# Nanobody variants against Tistrella NADH dehydrogenase [ubiquinone] 1 alpha subcomplex assembly factor 3

Target sequence: MDLTPKLADGAKVVQGYAEGRFRIGGEIFPHSVLVMPGVVEAWQVADLATASVDSLEPVLAAGRAGTVEVLIIGCGPRTQLVPRPLREALKAAGIGVEGMDTGAAARTYNVMTMEDRKAAAALIVL

Starting nanobody (VHH), numbered sequentially along the chain: EVQLLESGGGEVQPGGSLRLSCAASGFTVSDDIMSWYRQAPGKQREWVSVIFPSGFTLYAESVKGRFTISRDNAKNTLYLQMSSLRAEDTAVYYCAKLDLSDSLFGTKYWGQGTLVTVKP

Nothing here is measured: all structures and outcomes are computed predictions.

## CDR2 and the target's strands

The first variant carries p.Ser54Gly, and its predicted binding shows a loss relative to the starting design. In the binder's CDR2, Ser54 hydrogen-bonds to target Glu98 through both its backbone and its side chain. Glycine keeps only the backbone bond, which suggests that the serine hydroxyl is a useful partner for this acidic residue. The start remains the running best.

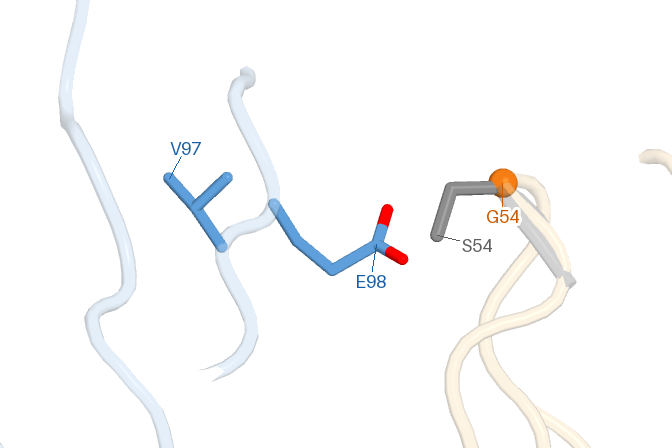
The p.Ser54Gly edit beside target Val97 and Glu98, with the old side chain in gray, the new one in orange and target residues in blue. Throughout, dashed lines are the polar contacts of just the one model drawn; some don't hold up in repeat predictions, and the text doesn't count them.

With p.Phe52Leu, the binder may well bind much less avidly, according to the prediction. Phe52 of CDR2 lies against target Ile72, Glu98 and Met112, whereas leucine reaches only Glu98. Binder Pro53 picks up contact with Glu98, but that apparently cannot replace the ring's packing with the hydrophobic Ile72 and Met112.

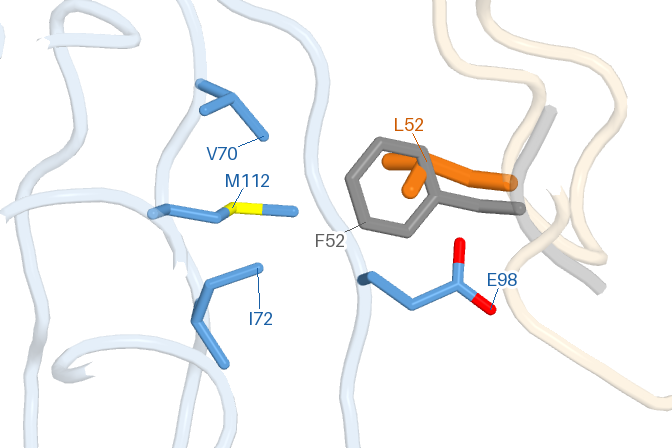
The p.Phe52Leu edit with target Val70, Ile72, Glu98 and Met112.

What happens to predicted binding with p.Leu58Phe is that it goes down. Leu58 of CDR2 rests on target Val70, and phenylalanine keeps that contact while adding Glu69. The contacts do not explain the loss, but they show that touching more of the target need not help.

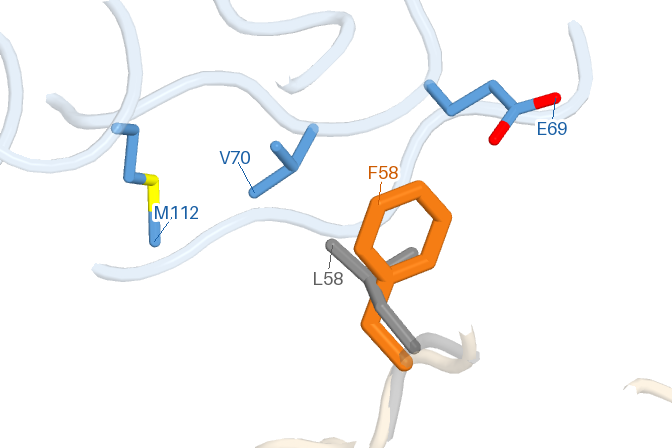
The p.Leu58Phe edit with target Glu69, Val70 and Met112.

## The target's helical face and neighboring strands

For p.Lys108His, the computed effect on binding is favorable. Lys108 of CDR3 forms a salt bridge with target Glu115, while histidine only grazes Val111 and Glu115. Elsewhere, binder Leu98 gains contact with target Thr108. Closer seating of the loop on the helix may outweigh the lost charge pair, although that is an inference. This variant becomes the running best.

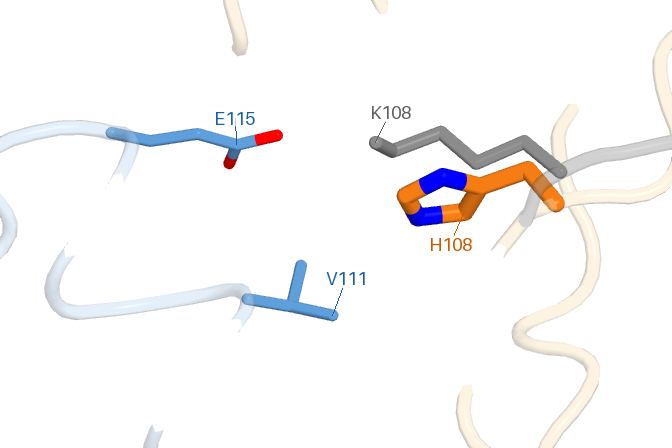
The p.Lys108His edit with target Val111 and Glu115.

Binding is next modelled for p.Leu100Tyr, and the result is a large loss relative to the running best. Leu100 of CDR3 sits against the target's helical Ala104 and Arg107, with a backbone hydrogen bond to Arg107. Tyrosine retains the bond and the Ala104 contact but no longer packs against the arginine. Its long, flat side chain may fit this surface less well than a compact, branched one.

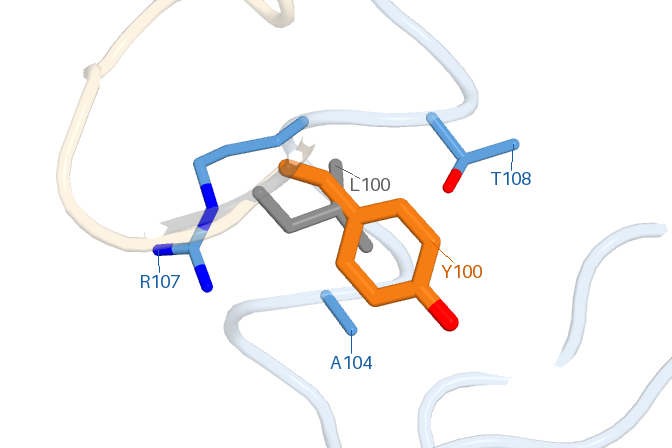
The p.Leu100Tyr edit with target Ala104, Arg107 and Thr108.

With p.Leu98Met, the binder is expected to bind much as before. Either hydrophobic side chain at this CDR3 position covers target Thr108 and Val111. Nearby, binder Ser101 gains a backbone hydrogen bond to target Arg107, and binder Leu100 loses contact with target Ala104, changes that may offset each other. The running best keeps Leu98.

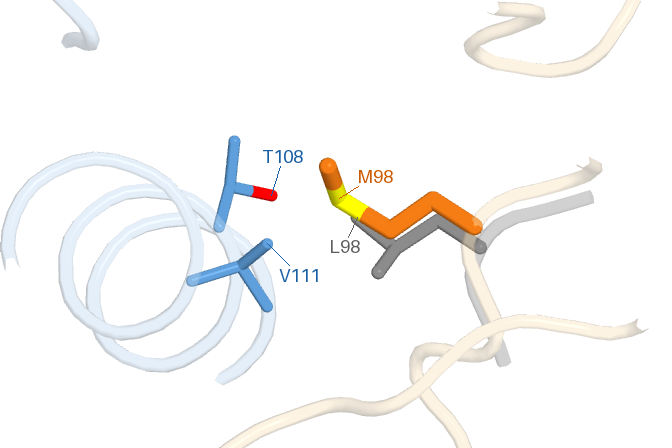
The p.Leu98Met edit with target Thr108 and Val111.

Predicted binding drops sharply with p.Phe52Tyr. In the running best, this CDR2 ring contacts target Val70, Ile72, Glu98 and Met112, and tyrosine keeps all but Ile72. The added hydroxyl may be poorly accommodated in a largely nonpolar spot. Leucine also loses Ile72, so both replacements point to that contact as important.

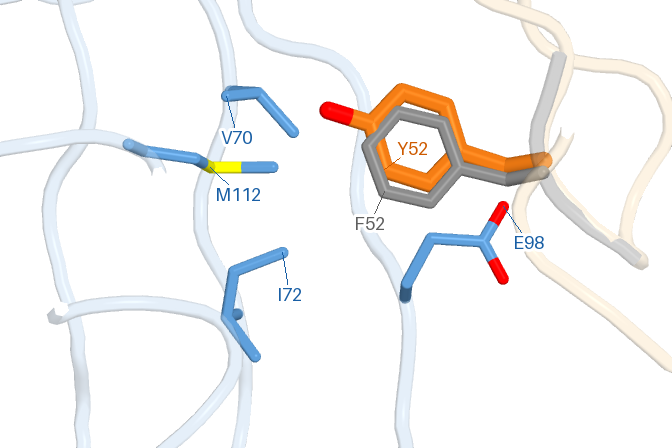
The p.Phe52Tyr edit with target Val70, Ile72, Glu98 and Met112.

For p.Leu100Trp, the predicted effect is strongly unfavorable. Binder Leu100 engages target Ala104 and Arg107, but the tryptophan variant cannot be placed reliably on the target, so its contacts are unknown. Together with the tyrosine result, this suggests that the site has little tolerance for large aromatic rings.

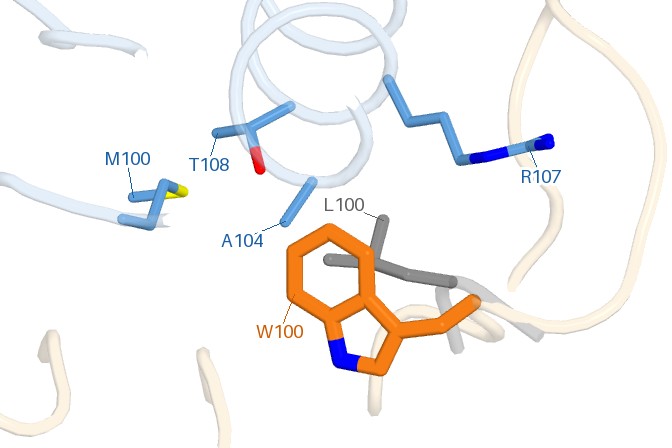
The p.Leu100Trp edit with target Met100, Ala104, Arg107 and Thr108.

## CDR2 and the CDR3 contact near target Val13

The p.Phe56Leu variant gives a gain in computed binding over the running best. Phe56 of CDR2 lies on target Val70 and Gly96, while leucine lies along Gly96 and Val97. Binder Phe52 also gives up its contact with target Val70. A smaller hydrophobic side chain may settle more easily on the strand at Gly96, where the target has no side chain in the way. The edit is carried forward with p.Lys108His.

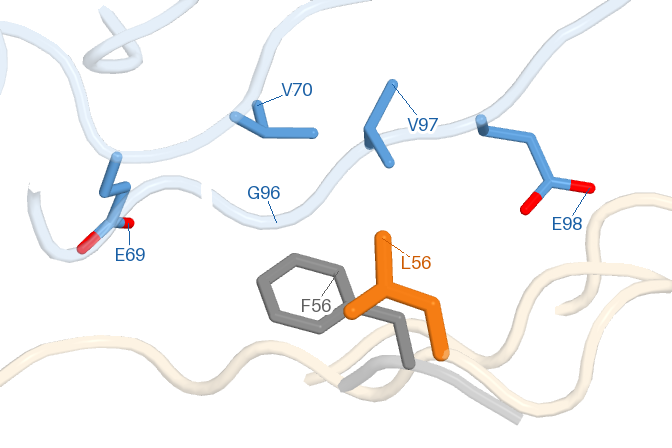
The p.Phe56Leu edit with target Val70, Gly96 and Val97.

With p.Phe105Leu, the binder may well hold the target about as before, going by the prediction. Phe105 of CDR3 contacts target Val13 and Asn110, and leucine exchanges these for Met114. One patch of packing seems able to stand in for another, so a ring does not appear essential here. Phe105 stays in the running best.

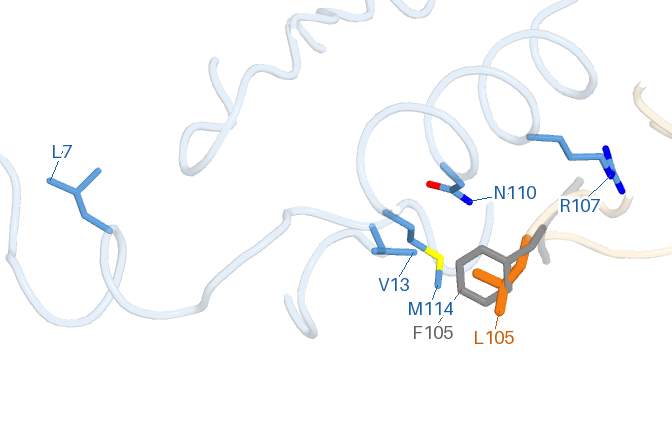
The p.Phe105Leu edit with target Val13, Asn110 and Met114.

What happens with p.Ser54Asn is that modelled binding falls steeply. Binder Ser54 bonds to target Glu98 through its side chain and backbone. Asparagine still hydrogen-bonds to Glu98, packs against it and adds a bond to the backbone of target Val97, but the backbone bond to Glu98 is gone. The longer side chain may push CDR2 out of position. Neither glycine nor asparagine reproduces the serine arrangement.

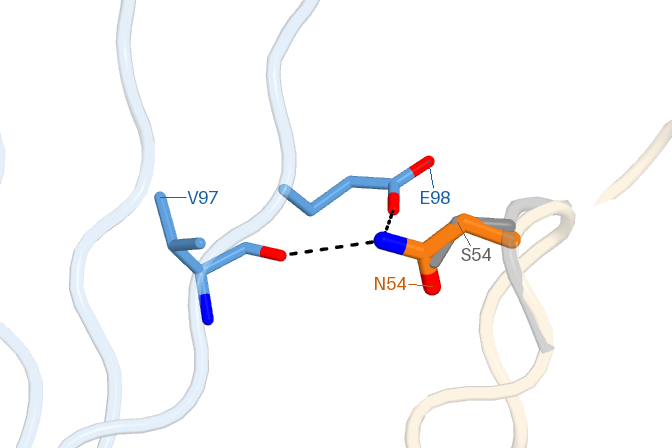
The p.Ser54Asn edit with target Val97 and Glu98.

For p.Val50Tyr, the computed effect is unfavorable. Val50 of CDR2 makes only glancing contact with target Arg117, whereas tyrosine reaches Met112 and hydrogen-bonds to Glu115. These additions look helpful and do not account for the loss. One possibility is that the extra bulk disturbs neighboring side chains at the interface.

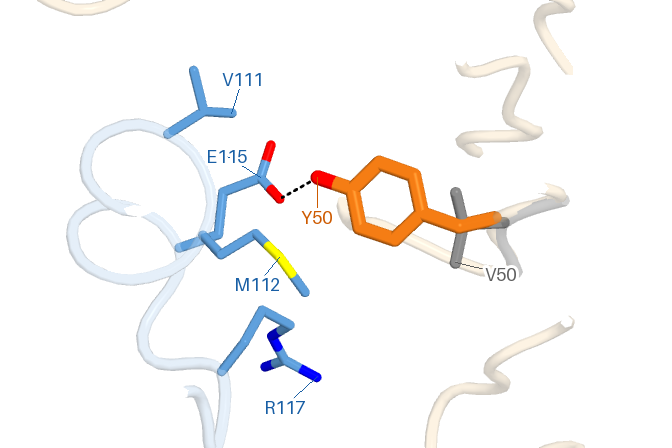
The p.Val50Tyr edit with target Val111, Met112, Glu115 and Arg117.

Binding is examined for p.Leu56Lys, and the prediction is a large loss relative to the running best. Binder Leu56 covers target Gly96 and Val97, but the lysine variant yields no dependable bound arrangement to compare. Placing a charge against this nonpolar stretch would plausibly be costly, since lysine would have to shed water to sit there.

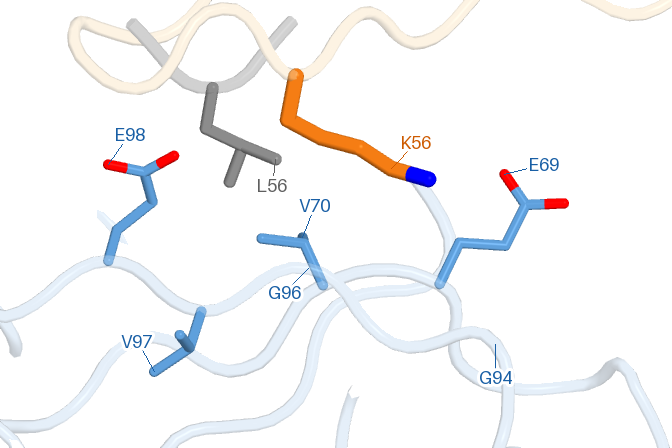
The p.Leu56Lys edit with target Glu69, Val70, Gly96, Val97 and Glu98.

With p.Phe105Tyr, the binder is predicted to bind about as avidly as before. Tyrosine preserves the contacts of binder Phe105 with target Val13 and Asn110 and adds Met114. The hydroxyl that is so costly at binder position 52 is tolerated here, perhaps because this site leaves it more room or access to water. The edit is not carried forward.

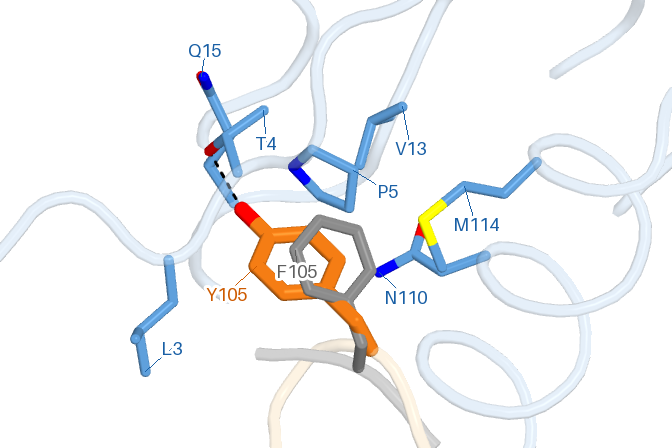
The p.Phe105Tyr edit with target Val13, Gln15, Asn110 and Met114.

## CDR3 around target Arg107 and Met114

Predicted binding goes up with p.Asp102Gly. Both residues at this CDR3 position make a backbone hydrogen bond to target Arg107, so the differences lie elsewhere. Binder Ile33, Leu58 and His108 gain packing with target Met100, Glu69 and Val111, respectively, while binder Leu100 stops packing against target Arg107. Glycine's flexibility may let the whole binder seat better while preserving the bond. The edit joins the running best.

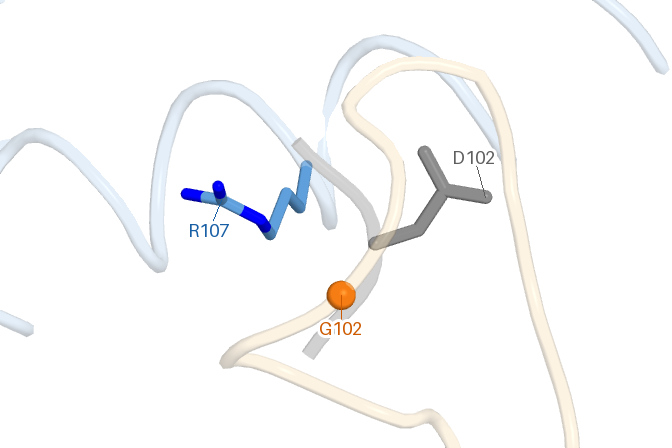
The p.Asp102Gly edit with target Arg107.

For p.Gly106Trp, the modelled effect is strongly unfavorable. Gly106 of CDR3 only brushes target Val111 and Met114, while tryptophan presses against both and reaches Pro5. The contacts alone do not explain so large a loss. The indole may crowd the interface, or the loop may need a backbone shape that glycine adopts more easily.

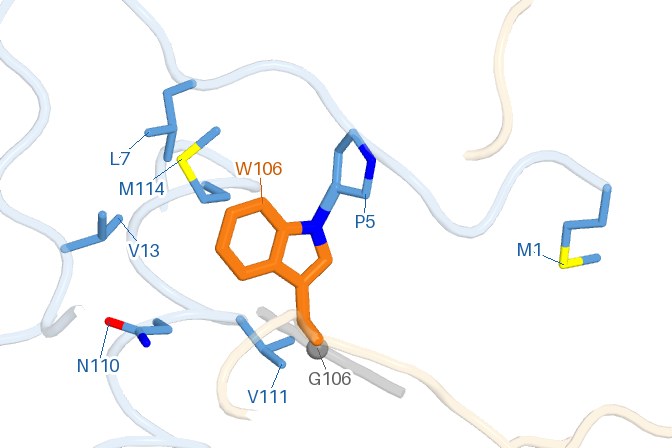
The p.Gly106Trp edit with target Pro5, Val111 and Met114.

Computed binding for the p.Ser101Gly variant is roughly at parity with the running best. Serine and glycine at this CDR3 position both make only marginal contact with target Arg107. Unlike the hydroxyl of binder Ser54, this one seems to contribute little. The running best keeps Ser101.

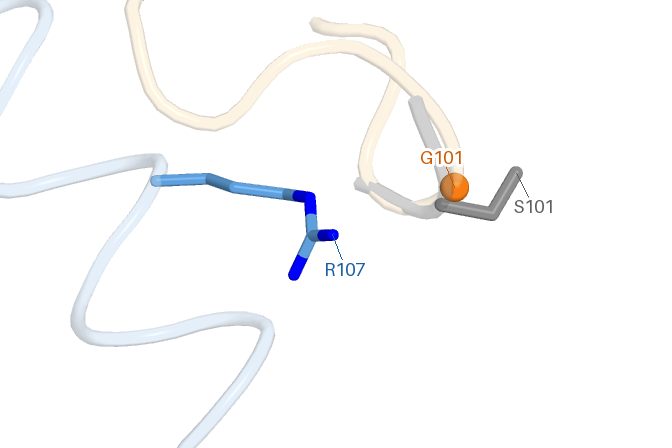
The p.Ser101Gly edit with target Arg107.

With p.Gly102Phe, the binder is expected to bind less avidly. Phenylalanine loses the backbone bond to target Arg107 and finds no stable contact of its own. Binder Ile33, Leu58 and Leu104 lose their packing with target Met100, Glu69 and Arg107, respectively, although binder Leu100 regains target Arg107 and binder Phe105 reaches target Thr4. Much of the shift seen with glycine is reversed, consistent with a preference for a small, flexible residue here.

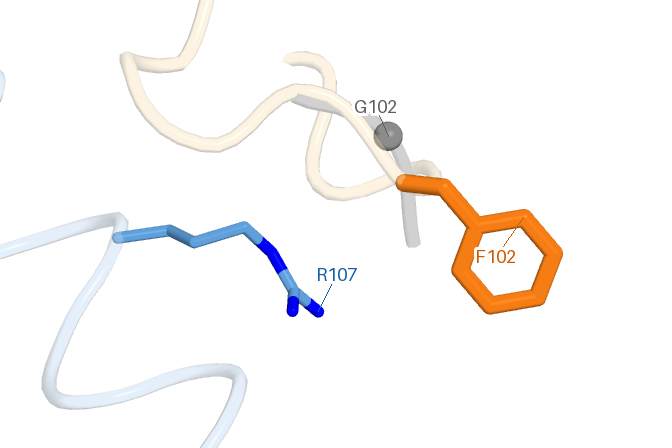
The p.Gly102Phe edit with target Arg107.

## The whole interface

The best design of the series carries p.Phe56Leu, p.Asp102Gly and p.Lys108His. It is predicted to bind far better than the start, and its interface is modelled with confidence.

Final sequence: EVQLLESGGGEVQPGGSLRLSCAASGFTVSDDIMSWYRQAPGKQREWVSVIFPSGLTLYAESVKGRFTISRDNAKNTLYLQMSSLRAEDTAVYYCAKLDLSGSLFGTHYWGQGTLVTVKP

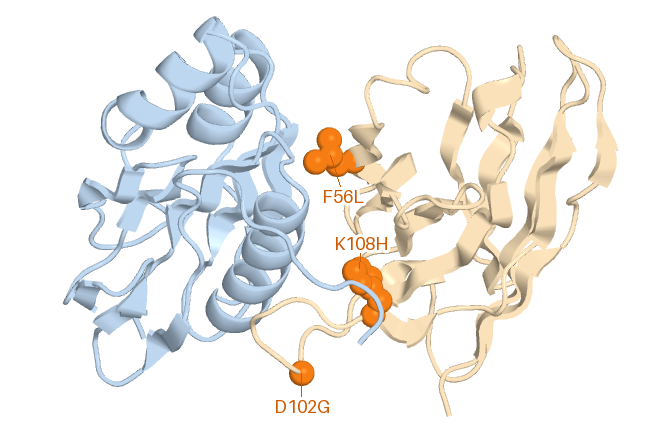
The whole final complex, with the target in pale blue, the binder in pale orange and the side chains that differ from the start as orange spheres.

Against the target's strands, the predictions favor closely fitted CDR2 side chains. Binder position 52 prefers phenylalanine, which reaches target Ile72, and position 54 prefers serine, which bonds to target Glu98 through side chain and backbone. Leucine does better than phenylalanine both at position 56, over target Gly96 and Val97, and at position 58, beside target Glu69 and Val70.

On the helical face, the predictions favor a CDR3 with moderate hydrophobic side chains and flexible spots. That means leucine or methionine at binder position 98 for target Thr108 and Val111, leucine at 100 for target Ala104, and glycine at 102 and 106. Histidine is preferred to lysine at binder position 108, despite the lost salt bridge. Position 105 accepts phenylalanine, leucine or tyrosine, and position 101 accepts serine or glycine.

Other modelled contacts come from positions that are never varied, so their preferences are unknown. Binder Ile33 in CDR1 meets target Met100 and Thr108. Binder Leu104 lies against target Gln15, Tyr17 and Arg107, with a backbone bond to Asn110. Framework Tyr37, Trp47 and Lys64 engage target Glu115, Arg117 and Glu69, respectively.

The predictions disfavor the aromatic replacements tried at binder positions 50, 58, 100, 102 and 106, along with lysine at 56, leucine or tyrosine at 52, and glycine or asparagine at 54. Several of these add contacts and still fare worse, so on this target the predictions favor side chains that fit over those that simply reach further.